Engineer: The target is a Dabb family protein from Chitinophagaceae.

Target sequence: MKKTAYIFSLFASIVFANNLSAQTGSPLHLLRHIVIITFKTDSSGDSIKALDDTYTALSKSSLVKDFELGVNVSARDTALVKHVYVTTFASKDDMKGYSKNPEYARLFKLSLPIADDVTVVDYWVNK

Starting nanobody sequence: QVQLVESGGGLVQAGGSLKVSCAASGRNFKLIFMAWFRQAPGKEREFVSGIFLDGYAEYADSVKGRFTISRDNTKNTVSLQMDSLKPEDTAVYYCAALPKLPDDVYSAKEYPYWGQGTQVTVSS

Co-folded model of the target and the binder:
Amino acid sequence: MKKTAYIFSLFASIVFANNLSAQTGSPLHLLRHIVIITFKTDSSGDSIKALDDTYTALSKSSLVKDFELGVNVSARDTALVKHVYVTTFASKDDMKGYSKNPEYARLFKLSLPIADDVTVVDYWVNK
Amino acid sequence: QVQLVESGGGLVQAGGSLKVSCAASGRNFKLIFMAWFRQAPGKEREFVSGIFLDGYAEYADSVKGRFTISRDNTKNTVSLQMDSLKPEDTAVYYCAALPKLPDDVYSAKEYPYWGQGTQVTVSS
């Protein structure tokens, strides 16, 4: 059993039409992987867009069940640019496989010069 | 304000395996990136492997495919499983950590937190 070493809980729910699972011990769970990046104040819009575009391209992986990109609009954080990347997987194994994609190295390298802070939250979405 | 303590070093024959571990302790904070560096006698400290908070792992070319890094954020530990060891892997292995991402995670000078190191010796 592979284990992801980063978990904080954030409450979000996706409700799909219920698959009536009649059997086996596999739960009807989705793994929500949330990355929140606060960008440095001197980061260029082009650099942030390149990171966003790379996340969006990676979301096309067959291991990804859903992807959402959000831009923070909270009044408390208006001084800092903050993006939220929500990627949904069927299992921890699929998330680990996604992070081993060679193109994921590009995400990491693009984030280095522009990320001021990064928060990662993983949680299970129950039906 | 963070203490890093390595363990698991030792002597192993070429082709063998060894696991080194690092435990972080201290005040409440997060370590965005944790890494292993190594230093052979007379050499500069070099990047071996590092792991981001989300589990993304980087490897130096010389160890890729042989070494596996992992972290447990609930225990604040990072481990390096070293397989197919060669005599040239002989070095002191240092745990290092970043509370914030620099432009470059491969340069030892960017890391504010270091362990005291653990010796790994690979005999031929």

Analyst: Every structure and binding outcome here is a computed prediction, not a measurement.

Engineer: With residues numbered sequentially along each chain, the first round is D54→Y in the binder's CDR2. What happens?

Analyst: D54 hydrogen-bonds to target Y104 and rests against it. The substitution is predicted to destabilize the complex severely, and no reliable binding pose emerges. Tyrosine may be too bulky for these surroundings. The starting design remains the template, the best design so far.

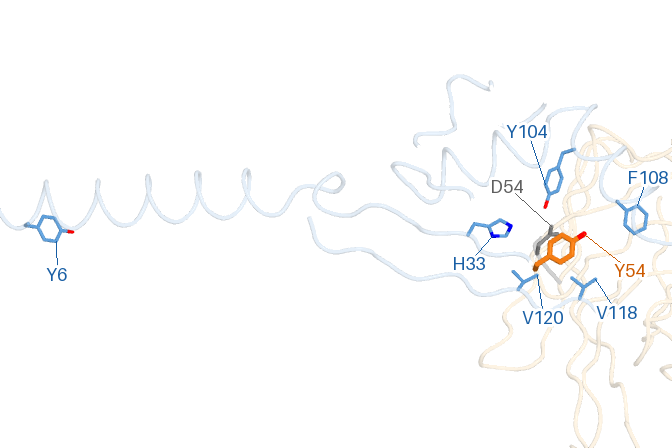
D54→Y is shown with the old side chain gray, the new one orange and target residues, including H33, Y104 and V120, blue. Dashes in these pictures mark polar contacts in a single prediction; a bond that most other predictions lack is treated as absent in the text.

Engineer: What about D54→Y + G55→N?

Analyst: This also replaces the neighboring glycine, which has no consistent contact with the target. The pair gives a far poorer predicted binder, again without a dependable pose. Asparagine does not rescue the tyrosine, and its own effect cannot be separated out.

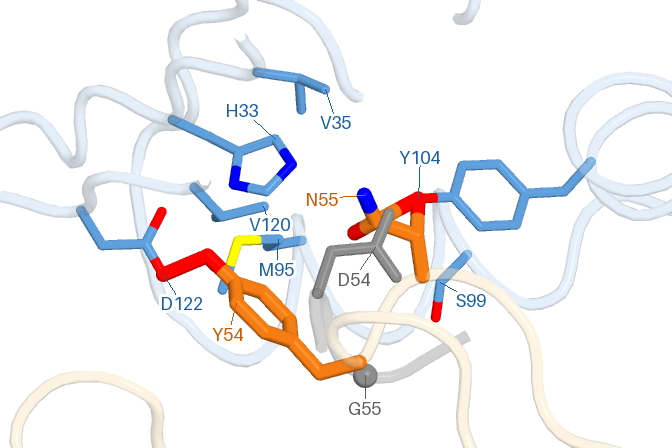
D54→Y + G55→N is shown near target H33, V35, Y104 and V120.

Engineer: How does P102→S in CDR3 fare?

Analyst: P102 only grazes target L112. Serine is predicted to stabilize the complex and enters the template. It too only brushes L112, but binder V105 now packs against that leucine. Removing proline's backbone constraint may let the loop settle differently.

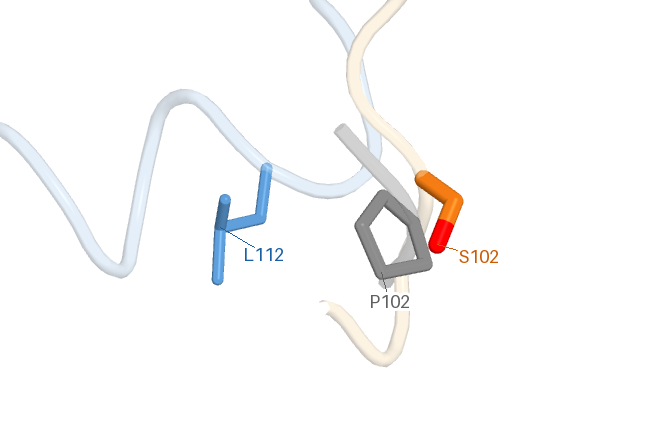
P102→S is shown beside target L112.

Engineer: And D54→Y + D103→Q on that template?

Analyst: Here D54 touches target V120 as well as bonding to Y104, while binder D103 forms a salt bridge with target K40 and touches P113. The result is a poorer predicted binder. Y54 lies against V120 and hydrogen-bonds to its backbone, Q103 keeps only P113, and binder L53 loses V120. Either substitution could contribute, since each gives up a polar interaction.

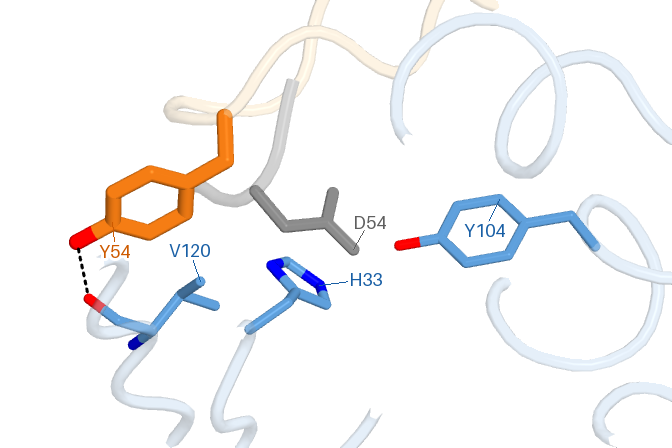
D54→Y is shown with target H33, Y104 and V120.

Engineer: What does D54→Y do alone, with S102 in place?

Analyst: It replaces the same contacts with target Y104 and V120, and is predicted to destabilize the complex. Y54 meets target V118 and V120 and hydrogen-bonds to the V118 backbone. Meanwhile binder L53 loses V120, and binder K30 loses its hydrogen bond to target T119. The ring seems to gain its place on this strand at its neighbors' expense.

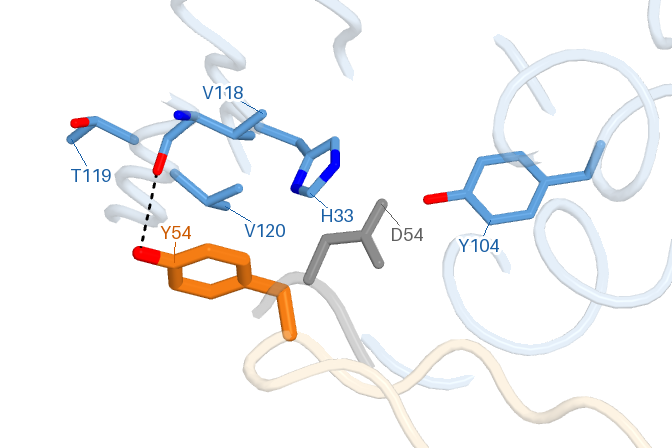
D54→Y is shown with target Y104, V118, T119 and V120.

Engineer: What comes of D54→S + L101→S?

Analyst: D54 contacts target Y104 and V120, and L101 in CDR3 leans on target L112. This is a much poorer predicted binder, with no trustworthy pose. Two small polar side chains may leave both patches uncovered, though the cost cannot be divided between them.

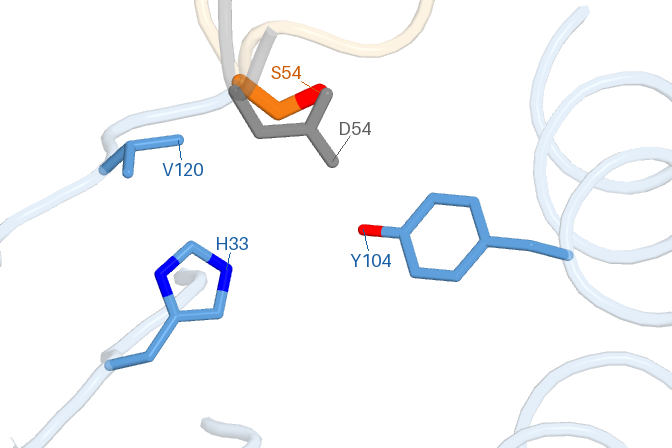
D54→S is laid onto the template's pose near target H33, Y104 and V120.

Engineer: And F33→Y + D54→E?

Analyst: F33 in CDR1 sits against target F108, and D54 against Y104 and V120. Together the substitutions are predicted to destabilize the complex. Y33 keeps F108, and E54 keeps aspartate's partners while adding a hydrogen bond to target H33. Binder V105 loses target L112, but the contacts do not clearly explain the result.

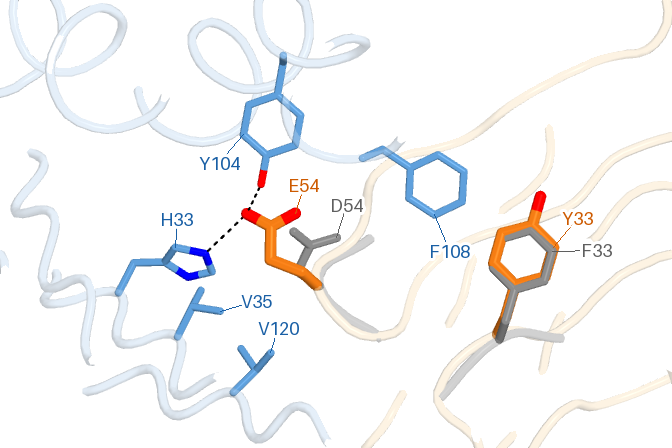
F33→Y + D54→E is shown with target H33, Y104, F108 and V120.

Engineer: The next round is I32→F + V105→T. How does it compare?

Analyst: Binder I32 skims target D117 and V118, while V105 covers target F108 and L112. The variant is a far poorer predicted binder and cannot be placed with confidence. Phenylalanine might crowd the strand, or threonine's hydroxyl might suit the nonpolar patch badly. Neither is tested alone.

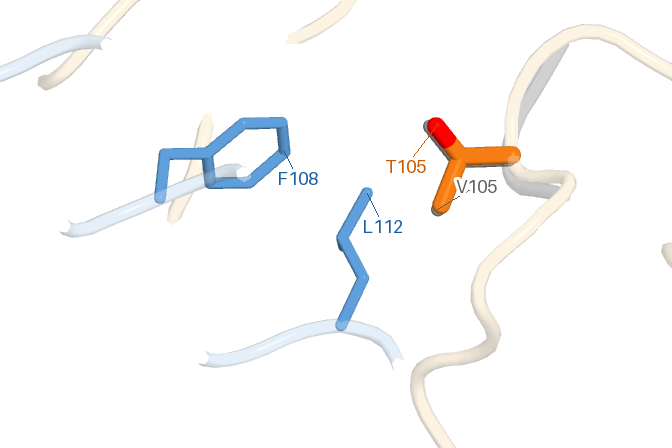
V105→T is overlaid on the template's pose beside target F108 and L112.

Engineer: What about L53→Y in CDR2?

Analyst: L53 rests on target V120. Tyrosine makes a poorer predicted binder. It still reaches V120, but binder K30 loses its salt bridge to target D117 and its hydrogen bonds to T119 and the V118 backbone. The larger ring may shift how the binder meets that strand.

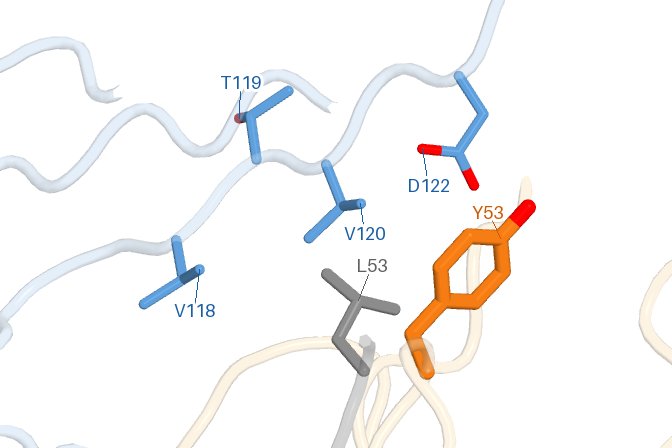
L53→Y is shown with target V118, T119, V120 and D122.

Engineer: And L53→E?

Analyst: This puts a charge where leucine meets target V120. It is predicted to destabilize the complex greatly, leaving no convincing pose. A carboxylate probably pays heavily for shedding water beside a nonpolar valine.

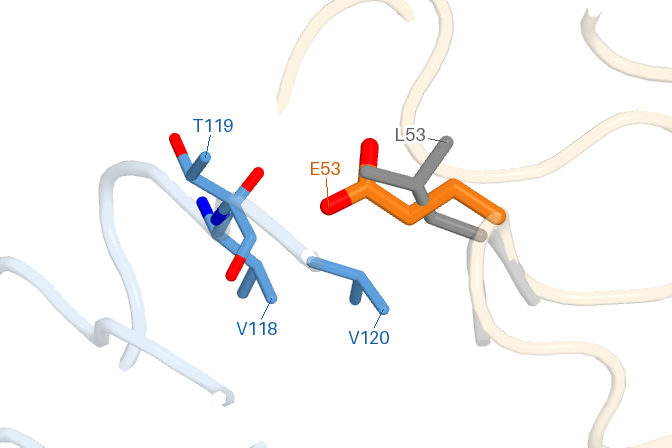
L53→E is laid onto the template's pose near target V118, T119 and V120.

Engineer: What does L101→D do?

Analyst: L101 makes a hydrophobic contact with target L112. Aspartate gives a much poorer predicted binder whose placement is uncertain. It likely forfeits that packing, and nearby target D116 could repel it. A need for a nonpolar residue would also fit the round containing L101→S.

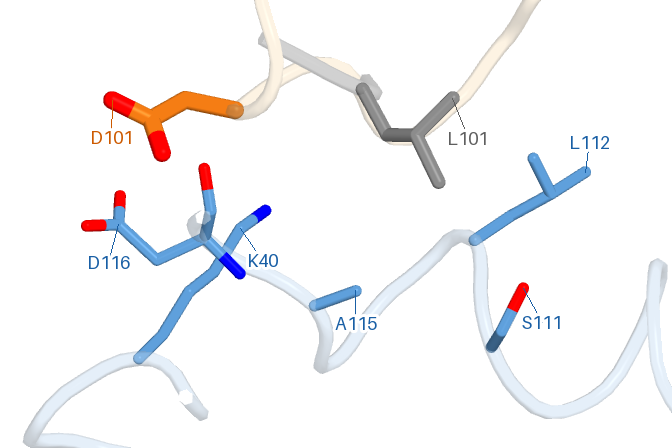
L101→D is overlaid on the template's pose with target K40, L112 and D116.

Engineer: How about L53→F?

Analyst: The leucine against target V120 becomes a ring with no hydroxyl. That is predicted to destabilize the complex. F53 makes no lasting target contact, and binder K30 loses the same interactions as with Y53. This points to aromatic bulk as the problem, more than tyrosine's hydroxyl.

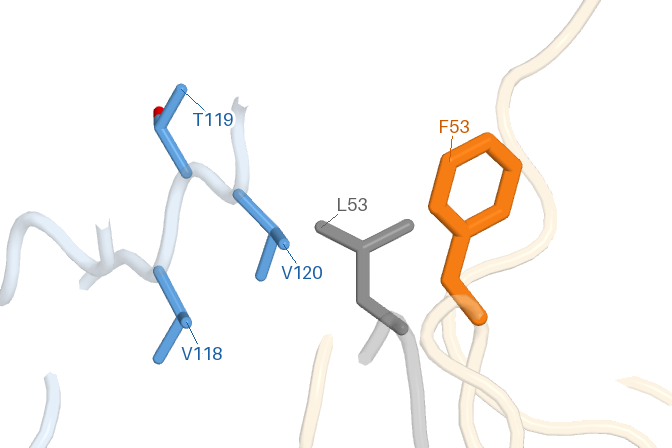
L53→F is shown beside target V118, T119 and V120.

Engineer: And L53→I?

Analyst: The side chain on target V120 keeps its size but branches closer to the backbone. This is a better predicted binder, so I53 joins S102 in the template. Isoleucine touches both V118 and V120 on the target, although binder D54 loses V120 and binder V105 loses L112. Its shape probably fits the two valines more closely.

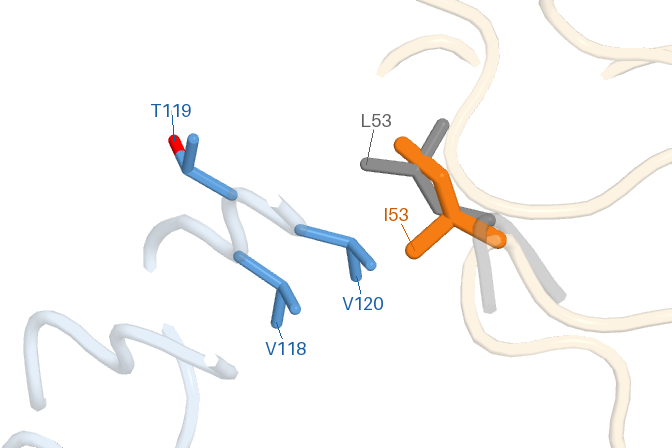
L53→I is shown beside target V118, T119 and V120.

Engineer: What does D54→Y give next to I53?

Analyst: D54 now contacts just target Y104, through packing and a hydrogen bond. The substitution is predicted to destabilize the complex sharply, and no reliable pose appears. Isoleucine next door is apparently not enough to accommodate the ring.

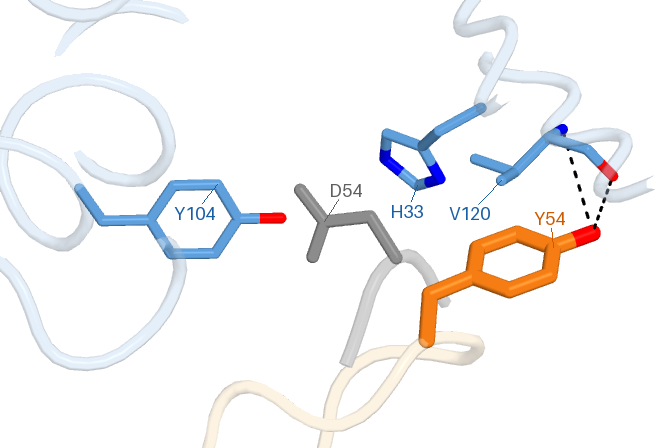
D54→Y is shown with target H33, Y104 and V120.

Engineer: And F52→I + D54→Y?

Analyst: Binder F52 lies against target F108 and V118, and D54 bonds to Y104. The pair is predicted to stabilize the complex, and both enter the template. I52 keeps F108, while binder I32 now packs against V118. Y54 nestles among target V35, Y104 and L107, with a backbone hydrogen bond to Y104.

Only F52→I separates this variant from the previous one, so tyrosine's fate here depends on position 52. The smaller isoleucine plausibly makes room for the ring to settle. Whether it would help alongside D54 is unknown.

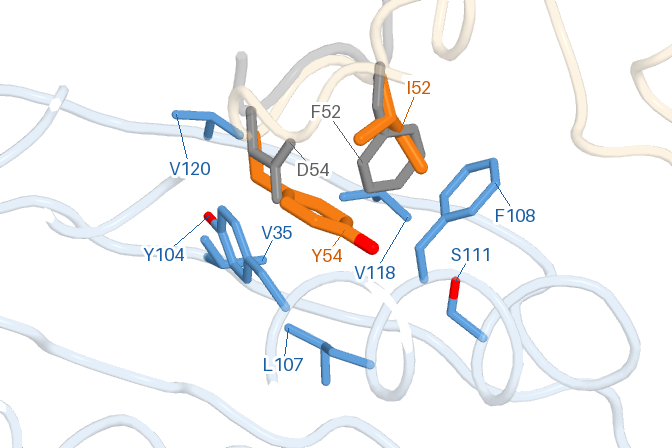
F52→I + D54→Y is shown with target V35, Y104, L107, F108 and V118.

Engineer: What happens with I32→R in CDR1?

Analyst: I32 sits against target D117 and V118. Arginine yields a far poorer predicted binder with no credible pose. Although it could in principle pair with D117, it may be too long for the space, or be repelled by binder K30, which already holds that aspartate.

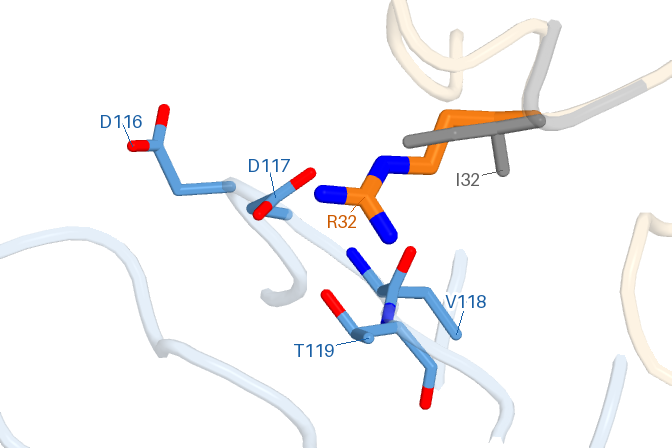
I32→R is laid onto the template's pose near target D116, D117, V118 and T119.

Engineer: And E58→R in CDR2?

Analyst: E58 touches target F108. Reversing its charge is predicted to destabilize the complex. R58 still touches F108, and binder K100 gains a hydrogen bond to the backbone of target D116, so the contacts do not explain the loss. Repulsion from nearby target K109 is one possibility.

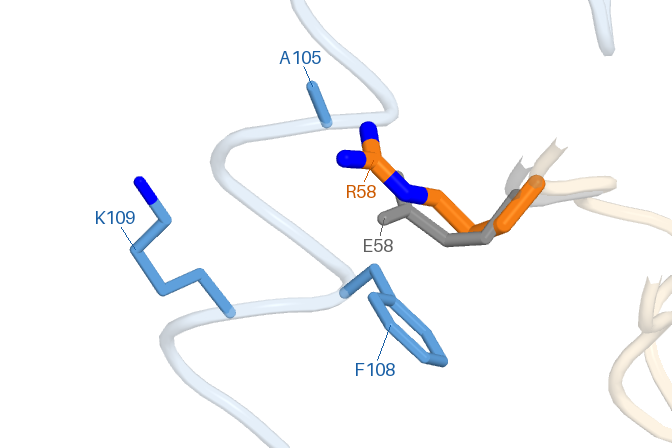
E58→R is shown with target A105, F108 and K109.

Engineer: Which design comes out best overall?

Analyst: The one carrying F52→I + L53→I + D54→Y + P102→S. It is a far better predicted binder than the start, with a confidently modelled interface.

Final sequence: QVQLVESGGGLVQAGGSLKVSCAASGRNFKLIFMAWFRQAPGKEREFVSGIIIYGYAEYADSVKGRFTISRDNTKNTVSLQMDSLKPEDTAVYYCAALPKLSDDVYSAKEYPYWGQGTQVTVSS

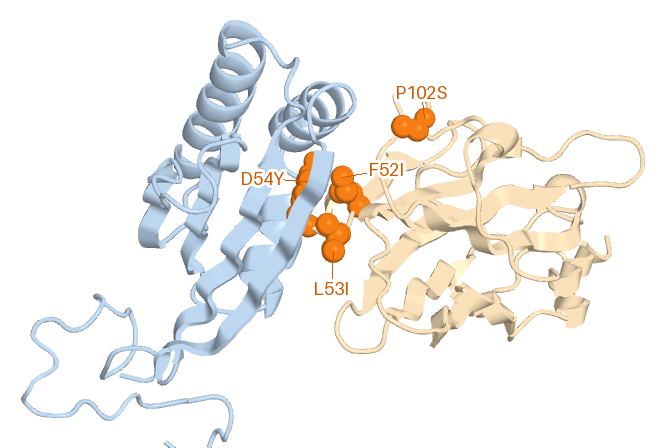
The whole final complex is shown with the target pale blue, the binder pale orange and the side chains that differ from the start as orange spheres.

Engineer: What does this target want from a binder?

Analyst: The predictions favor largely nonpolar cover for its helical face. Binder F33, I52, Y56, E58 and V105 surround target F108, with Y56 also reaching Y104 and A105, and binder L101 covers target L112. Along the target strand, they favor binder K30 bonding to D117, T119 and the V118 backbone, together with compact aliphatic side chains: I32 against D117 and V118, and I53 across V118 and V120.

At binder position 54, tyrosine against target V35, Y104 and L107 is favored only with the smaller I52. With F52, every variant replacing aspartate falls behind. Serine is preferred to proline at 102, despite little direct contact.

On the binder, the predictions argue against aromatic rings at 53, acidic side chains at 53 or 101, and arginine at 32 or 58. They also suggest watching the neighbors of any substitution, since a new contact may not be worth disturbing K30's hold on the strand.